# Substitutions in a nanobody against a putative endonuclease

The target is a putative endonuclease from Flavobacteriales.

Target sequence: MFYTYIIFSKTLNKYYTGSCENIENRLNDHLNSRSTYTKAAKDWIIVHFETFDSRALAVKREMEIKKKKSRKYIEYLISQNSYD

Starting nanobody, numbered sequentially: EVQLVESGGGVVQPGRSLRLSCAASGFIGPLYSMHWVRQAPGKGLEWIGNIYDGGLTRYNPSLKSLVTISRDDSTNTLYLQMNSLRAEDTAIYYCARGRPDLNSRRYRFEFDSWGKGTLVTVSS

Co-folded model of the target and the binder:
């Protein structure tokens, strides 16, 4: 199972979109500043994810979200969560 | 392990405001968030909103204009501010600790600790 995920830092007031196979390990990388883009903060939290059967599909979705360059779109995705 | 104790409930008149508190003791890690959930008489649970360890808040869209969630990290206390209360806001209000279920195919919370609740009655 592969993930497209969105994390948020309140310190930076920024979202970051990524993809991975193991979301727990990847979050630990971000929290321990082992990722170039996200190393500026240590308060990252997962606020959205989507699952895919292949790495290629998860990467494609990551790129789609990144290409929009839209905080409003990210906040829309997050608003679709959480009510199950 | 975390222990959660809600307070601040009671009888209030329609149109008034009320702030609920949830005192948390124990560990609330970066994978967890704190939630307010309510249950009106004869109804199911209704999610009100949450606050993440970084302070980001999210709300049930139907309640977004009426409620504010905040926390005081120094006392590890979660707050629910409710405004313009109506009779349909009568419910038991719970705080809960949740985390994303990372094995789920879609984003959803897994709640592993609940308070006993505090009753709010909106009555003239």
């Amino acid at each position: 199972m592969f993930y497209t995920y969105i994390i948020f830092s309140k310190t930076l007031n920024k979202y970051y979109t990524g993809s991975c196979e193991n979301i727990e390990n990847r979050l630990n990388d971000h929290l321990n500043s082992r990722s170039t883009y996200t190393k500026a903060a240590k308060d990252w939290i997962i606020v959205h994810f989507e699952t895919f059967d292949s790495r290629a599909l998860a990467v494609k979705r990551e790129m789609e979200i990144k290409k929009k360059k839209s905080r409003k779109y990210i906040e829309y995705l997050i608003s679709q969560n959480s009510y199950d | 392990e975390v222990q959660l104790v809600e307070s601040g409930g009671g009888v209030v008149q329609p149109g008034r405001s009320l702030r609920l508190s949830c005192a948390a003791s124990g560990f609330i890690g970066p994978l967890y968030s704190m939630h307010w959930v309510r249950q009106a008489p004869g109804k199911g649970l209704e999610w009100i909103g949450n606050i993440y360890d970084g302070g980001l808040t999210r709300y049930n869209p139907s309640l977004k204009s009426l409620v504010t969630i905040s926390r005081d990290d120094s006392t590890n206390t979660l707050y629910l501010q409710m405004n313009s209360l109506r009779a349909e806001d009568t419910a038991i209000y719970y705080c809960a600790r949740g985390r994303p279920d990372l094995n789920s195919r879609r984003y959803r919370f897994e709640f592993d600790s609940w308070g006993k609740g505090t009753l709010v009655t909106v009555s003239s």

All structures and effects on binding described here are computed predictions, and none has been measured.

1. What does Gly54→Ala do in the binder's CDR2, where the glycine only grazes target Lys10 and Ile45? Result: It is expected to make little difference, and the starting design remains the baseline. The added methyl rests on Ile45, while binder Arg58 loses its hydrogen bond to the backbone of target Ile78, so the changes may cancel.

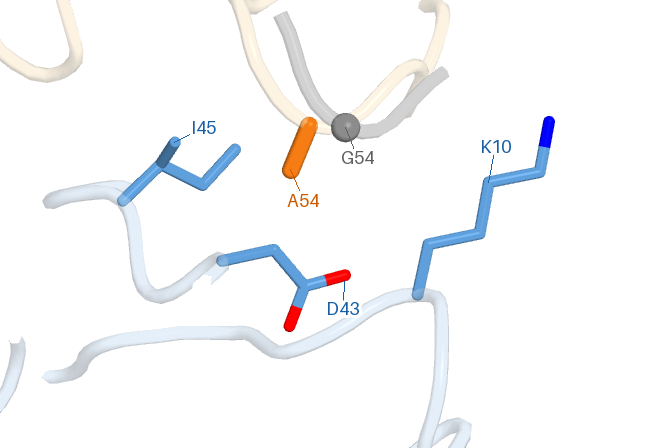
Gly54→Ala beside target Lys10, Asp43 and Ile45, with the old side chain gray, the new one orange and target residues blue. In every panel, a dashed line is a polar contact in that particular model; the text counts only contacts that most of the models share.

2. In CDR3, Tyr107 lies against target Ile46, Val47, His48, Phe49 and Asn81 and hydrogen-bonds to the Ile46 backbone. How does Tyr107→Leu fare? Result: The substitution is expected to help and joins the baseline. Leucine gives up Ile46, keeps the other neighbours and forms a backbone hydrogen bond with Phe49. Binder Ser104 and Arg105 gain backbone bonds to target Thr51, although binder Arg99 loses its salt bridge to target Glu24. The smaller side chain may let the loop settle along the target's strand.

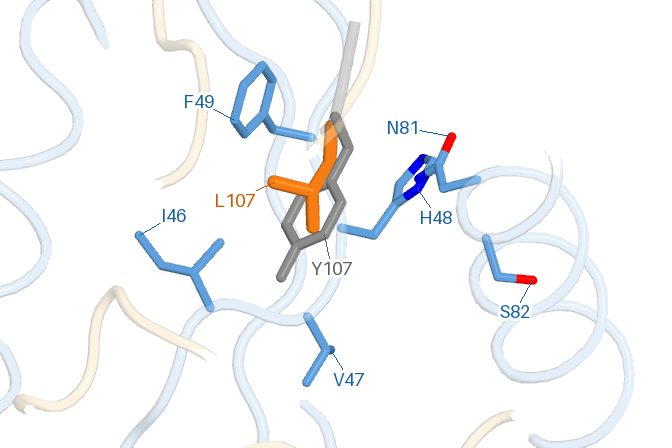
Tyr107→Leu with target Ile46 to Phe49 and Asn81.

3. What about Gly54→Ala + Arg58→Tyr + Leu102→Val + Arg106→Lys? Arg58 rests on target Ile78, and Leu102 meets target Ile23, Glu24 and Phe49 while its backbone bonds to Tyr3. The other two make only glancing contact. Result: This variant is expected to hurt badly and is dropped. It has no reliable predicted placement on the target, so contacts cannot explain the loss.

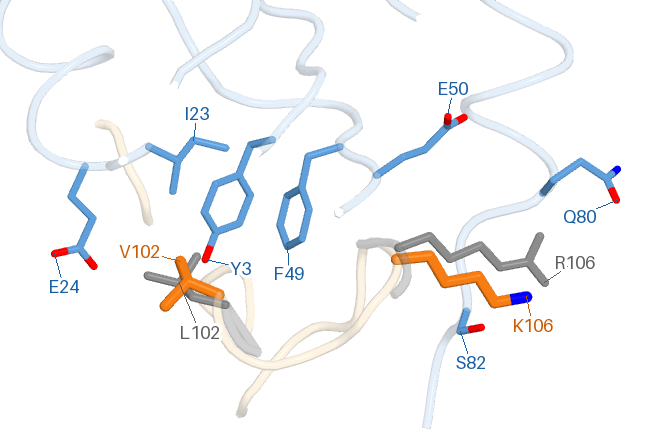
Leu102→Val + Arg106→Lys with target Tyr3, Ile23, Glu24, Phe49 and Glu50.

4. How does Pro30→Trp + Leu56→Phe + Arg105→His + Arg106→His compare? Pro30 touches target Leu27, Leu56 touches target Phe8 and Val47, Arg105 pairs backbones with target Thr51, and Arg106 is peripheral. Result: The set is expected to hurt, so the baseline stands. Trp30 adds target Leu31, Phe56 adds target Ile45, His105 hydrogen-bonds to Thr51 and His106 reaches target Ser82. Despite these and other gains, binder Tyr52, Leu102 and Ser104 lose contacts with target Val47, Phe49 and Thr51, respectively. The new rings may displace their neighbours.

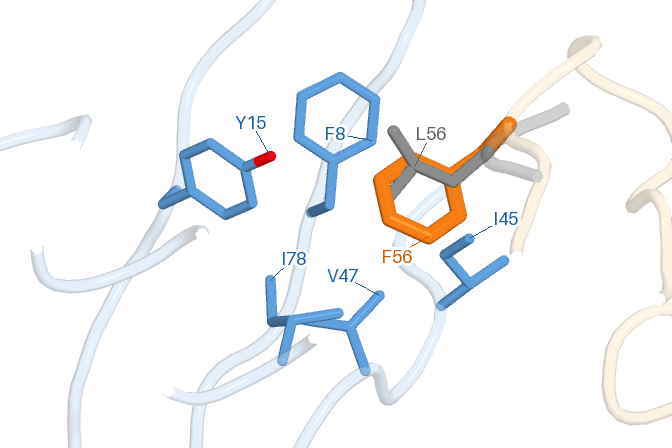
Leu56→Phe with target Phe8, Ile45 and Val47.

5. Leu102 sits among target Ile23, Glu24 and Phe49, its backbone bonded to Tyr3. What follows from Leu102→Phe? Result: Predicted binding is about the same, and leucine stays. The ring keeps those contacts and also reaches target Ile46, which suggests that this largely hydrophobic patch has room to spare.

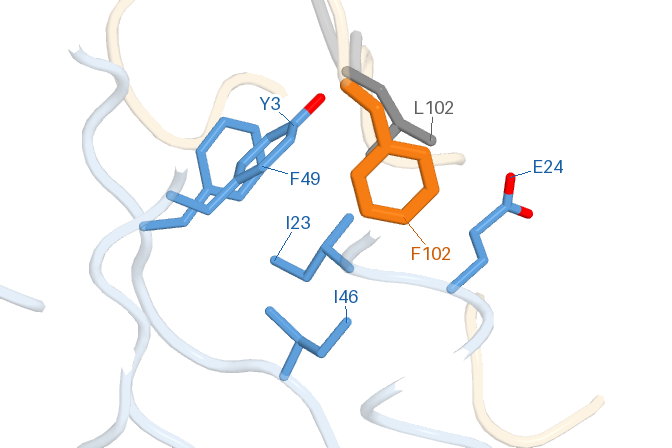
Leu102→Phe with target Tyr3, Ile23, Glu24, Ile46 and Phe49.

6. What is the effect of Arg58→Tyr + Asp101→Tyr + Arg105→Glu + Arg106→Phe? Arg58 contacts target Ile78, Arg105 bonds to the backbone of target Thr51, and Asp101 and Arg106 both skim target Phe49. Result: Together they are expected to hurt severely, and none is kept. No dependable binding arrangement emerges. Removing three arginines shifts the charge considerably, and Tyr58 recurs from variant 3, but neither possible cause is isolated.

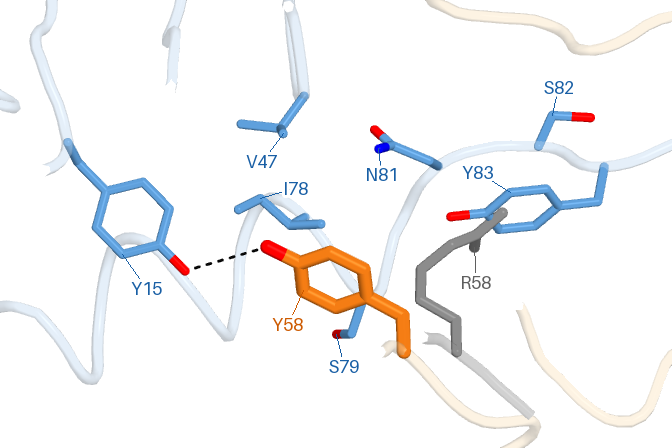
Arg58→Tyr with target Tyr15, Val47, Ile78 and Tyr83.

7. Does Arg106→Lys matter on its own, where the arginine lightly brushes target Phe49, Glu50, Gln80 and Asn81? Result: No real change is expected, and the baseline keeps arginine. Lysine preserves the charge and remains at the edge of Phe49 and Glu50. Since Ala54 is also tolerated alone, the loss in variant 3 more likely involves Tyr58, Val102 or the combination.

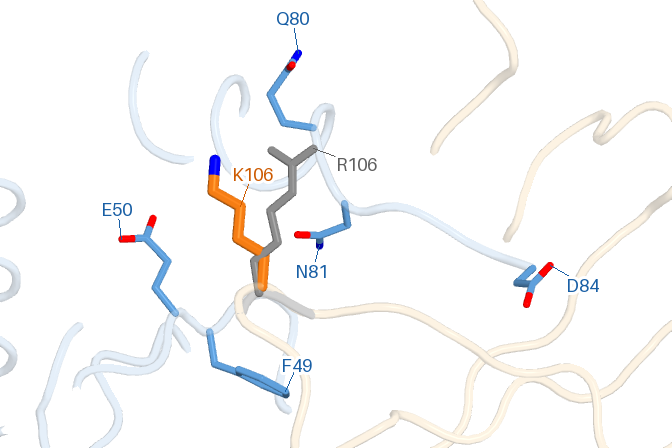
Arg106→Lys with target Phe49, Glu50, Gln80 and Asn81.

8. Gly54 makes only faint contact with target Phe8, Lys10 and Ile45. What does Gly54→Asn do? Result: Asparagine is expected to help and is carried forward. It hydrogen-bonds to the backbones of target Phe8 and Asp43 and nestles against Asp43 and Ile45, while the backbone of binder Gly55 gains a bond to Lys10. Binder Tyr52 slips off target Val47. The amide probably pays off by reaching backbone groups that alanine's methyl cannot bond to.

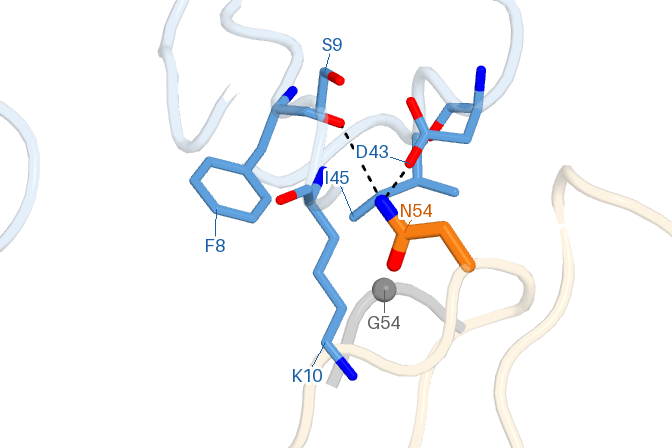
Gly54→Asn with target Phe8, Lys10, Asp43 and Ile45.

9. What happens with Pro30→Gly + Arg58→Gly + Ser104→Tyr + Leu107→Ile? In that order, the old residues contact target Leu31, Ile78, Thr51 and the stretch from Val47 to Phe49 plus Asn81. Result: The net effect is expected to be neutral, and the baseline is unchanged. The first three positions lose most or all of their contact, while Ile107 retains leucine's packing and adds backbone bonding to target Ser82. Binder Leu31 and Pro100 pick up target Ile46 and Phe49, perhaps offsetting the losses.

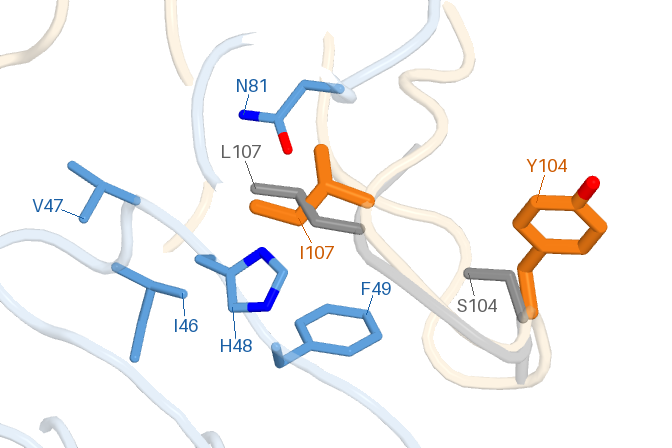
Leu107→Ile + Ser104→Tyr with target Ile46 to Phe49 and Asn81.

10. How does Tyr32→Asp + Asp53→Tyr + Leu102→Phe + Ser104→Ala fare? Tyr32 has no consistent partner, Asp53 grazes target Ile45, Leu102 meets target Ile23, Glu24 and Phe49, and the Ser104 backbone bonds to target Thr51. Result: This combination is expected to help and becomes the baseline. Phe102 adds packing against target Tyr3 and Ile46, Ala104 keeps the backbone bond, and positions 32 and 53 gain no contacts. Phe102 alone is neutral in variant 5, so the contacts do not fully explain the gain, and no single substitution can take the credit.

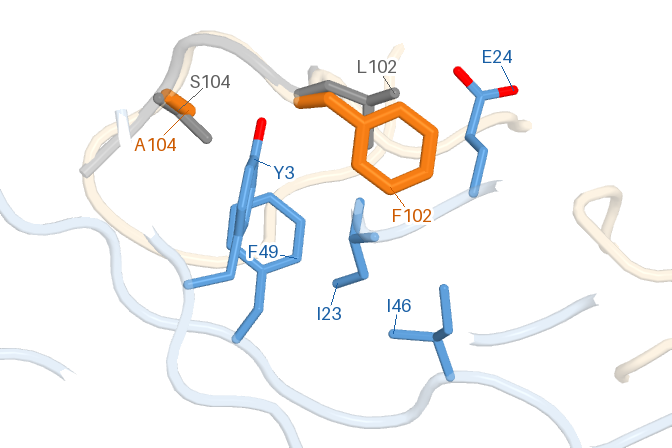
Leu102→Phe + Ser104→Ala with target Tyr3, Ile23, Glu24, Ile46 and Phe49.

11. What comes of Leu31→Phe + Asn54→Gly + Pro100→Gly + Ala104→Ser? Binder Leu31 lies on target Glu24 and Leu27, Asn54 bonds to target Phe8 and Asp43, Pro100 skims target Phe49, and Ala104 bonds to target Thr51. Result: The variant is expected to hurt greatly and is set aside. Phe31 adds target Ile46, but the hydrogen bonds at 54 and 104 disappear, Gly100 makes no lasting contact, and binder Phe102 stops packing against target Tyr3. Lost bonds and two flexible glycines plausibly loosen both loops.

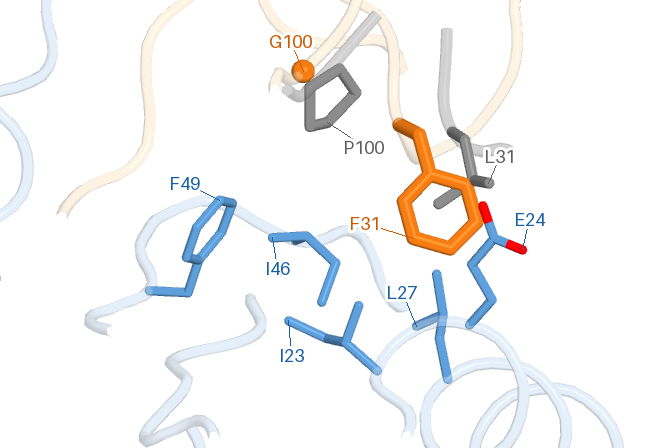
Leu31→Phe + Pro100→Gly with target Glu24, Leu27, Ile46 and Phe49.

12. Arg58 now rests on target Ile78 and hydrogen-bonds to its backbone and to Tyr83. What does Arg58→Ile change? Result: Binding is expected to hold steady, and arginine is retained. Isoleucine scarcely reaches either residue, while binder Leu107 gains a backbone bond with target Ser82. The arginine's bonds seem either dispensable or readily compensated.

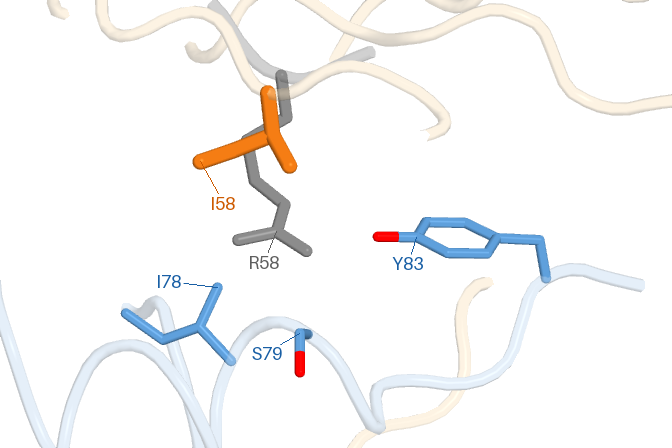
Arg58→Ile with target Ile78, Ser79 and Tyr83.

13. What about Glu110→Ser, which removes a negative charge just within reach of target Asp84? Result: It is expected neither to help nor to hurt, and is not adopted. Serine has no persistent contact with the target, and any repulsion between the two acids is probably weak to begin with.

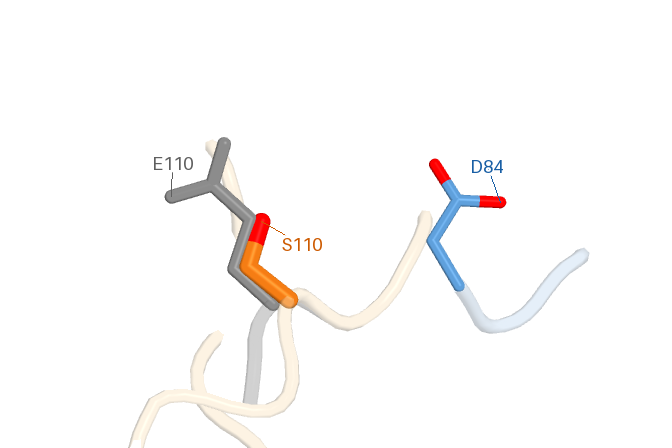
Glu110→Ser with target Asp84.

14. How does Asn54→His + Leu107→Ala + Arg108→Lys + Phe109→Thr compare? Asn54 bonds to target Phe8 and Asp43, and Leu107 covers target Val47 to Phe49 and Asn81. Arg108 touches target Ser82, while Phe109 lies on target Tyr83 and pairs backbones with Ser82 and Asp84. Result: These substitutions are expected to hurt a great deal, leaving the baseline in place. His54 lacks both hydrogen bonds, and Ala107 no longer reaches Val47. Thr109 keeps the same partners with less surface, and Lys108 forms a salt bridge with Asp84. Lost bonds and reduced hydrophobic bulk may outweigh the new contacts.

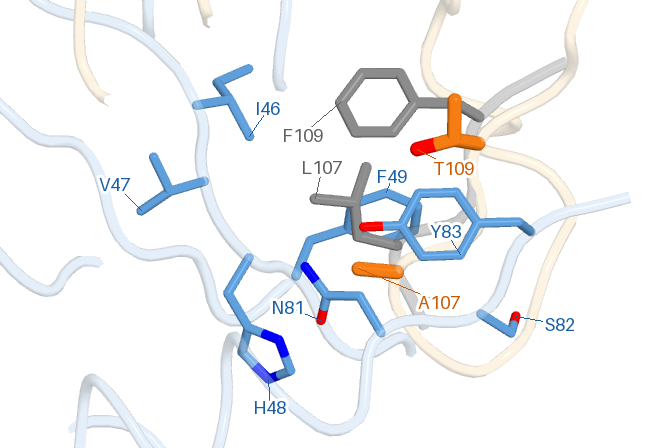
Leu107→Ala + Phe109→Thr with target Ile46 to Phe49 and Asn81 to Tyr83.

15. What follows from His35→Phe + Asn54→His + Phe102→Tyr + Leu107→Val? His35 touches target Tyr83, Asn54 bonds to target Phe8 and Asp43, Phe102 fills the patch around target Ile23, and Leu107 lies along target Val47 to Phe49. Result: The set is expected to hurt sharply and is discarded. Its position on the target is too uncertain to read contacts from. A hydroxyl at 102 might suit its hydrophobic surroundings poorly, but any of the four could contribute.

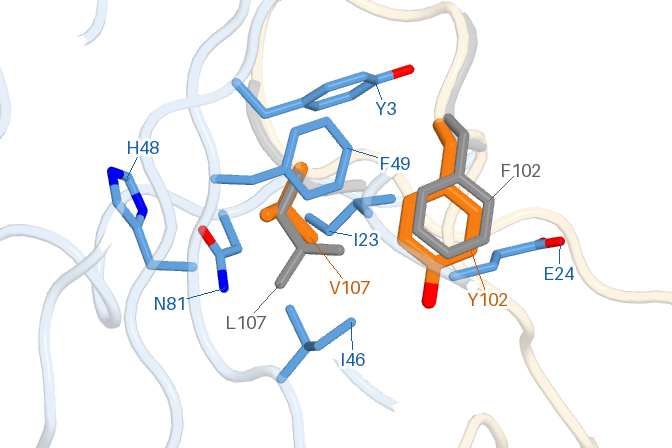
Phe102→Tyr + Leu107→Val with target Tyr3, Ile23, Ile46, His48 and Phe49.

16. What does Asn54→Gly + Asp101→Pro + Phe102→Leu + Ala104→Ser do? Asn54 bonds to target Phe8 and Asp43, Asp101 grazes target Phe49, Phe102 spans the patch that includes target Tyr3 and Ile46, and Ala104 bonds to target Thr51. Result: This is expected to hurt, and the baseline stays. Gly54 loses both bonds and Leu102 no longer packs against Tyr3 or Ile46, while contacts at 101 and 104 persist. The losses probably exceed the new packing by binder Pro30, Leu31 and Tyr53.

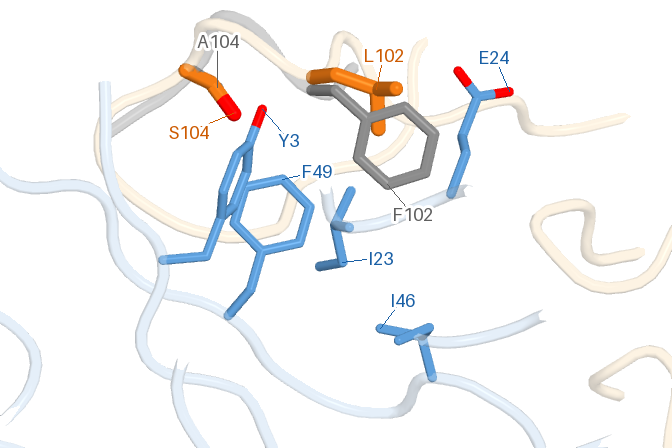
Phe102→Leu + Ala104→Ser with target Tyr3, Ile23, Glu24, Ile46 and Phe49.

17. Does Asp101→Ala matter, at a position on the fringe of target Phe49? Result: Little change is expected, so aspartate remains. Alanine makes the same marginal contact, suggesting that the charge here contributes little.

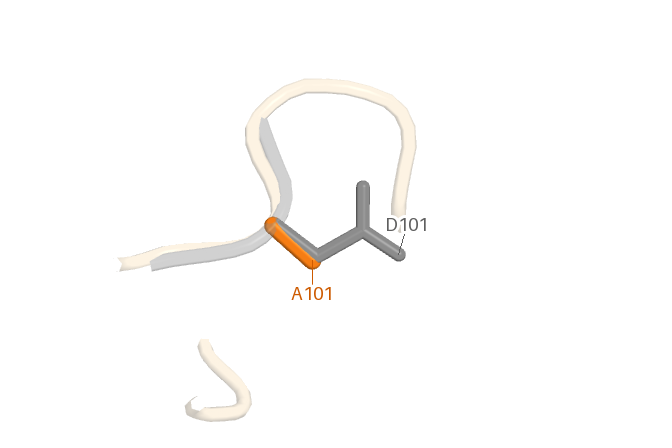
Asp101→Ala, with no target residue near enough to be drawn.

18. Arg106 now hydrogen-bonds to the backbone of target Leu77. How does Arg106→Val fare? Result: Predicted binding stays level, and the substitution is not kept. Valine loses that bond and only brushes target His48, Phe49, Glu50 and Asn81, so the bond appears to add little.

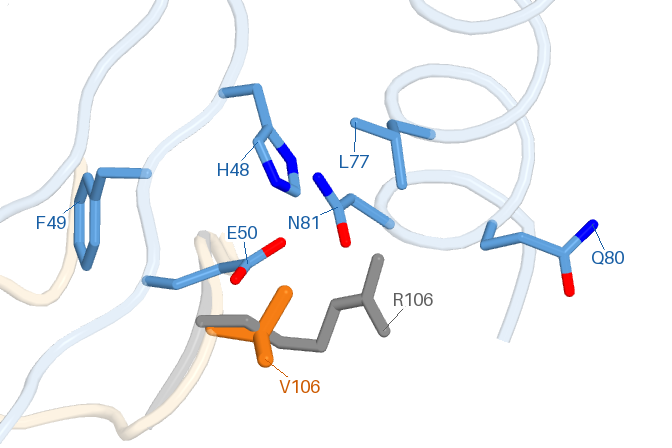
Arg106→Val with target His48, Phe49, Glu50, Leu77 and Asn81.

The best design overall is variant 10, which differs from the start by Tyr32→Asp + Asp53→Tyr + Gly54→Asn + Leu102→Phe + Ser104→Ala + Tyr107→Leu. It is predicted to bind far better than the starting nanobody, with moderate confidence in the modelled interface.

Final sequence: EVQLVESGGGVVQPGRSLRLSCAASGFIGPLDSMHWVRQAPGKGLEWIGNIYYNGLTRYNPSLKSLVTISRDDSTNTLYLQMNSLRAEDTAIYYCARGRPDFNARRLRFEFDSWGKGTLVTVSS

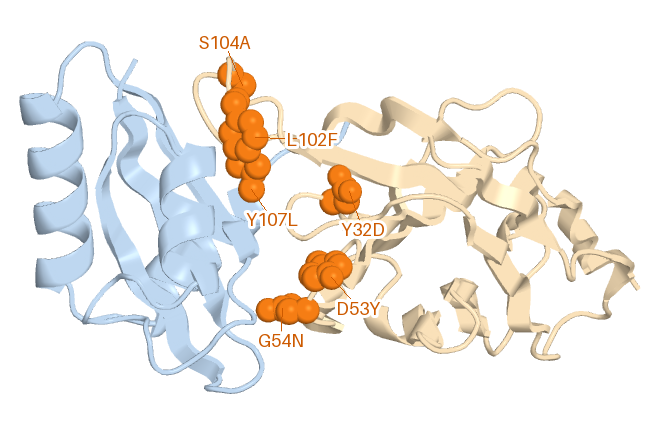
The whole final complex, with the target pale blue, the binder pale orange and side chains that differ from the start as orange spheres.

What does this target want from a binder? The predictions favor a CDR3 that lies closely along the target and bonds through its backbone: binder positions 102, 104, 105, 107 and 109 engage target Tyr3, Thr51, Phe49, Ser82 and Asp84. At binder position 107 they favor a medium-sized aliphatic side chain over target Val47 to Phe49. Leucine outperforms tyrosine there, and isoleucine appears tolerated. Position 102 suits a sizeable hydrophobic residue, leucine or phenylalanine, against target Ile23 and Phe49, and the best design keeps Phe109 on target Tyr83. In CDR2, asparagine is favored at 54, where its amide reaches the backbones of target Phe8 and Asp43.

The binder's charged residues at 58, 101, 106 and 110 each accept an uncharged replacement with little predicted effect. The predictions argue against replacing Asn54, since every variant that does so fares worse. Tyrosine at 58, valine or tyrosine at 102, and alanine or valine at 107 also deserve caution, although each appears only alongside other substitutions.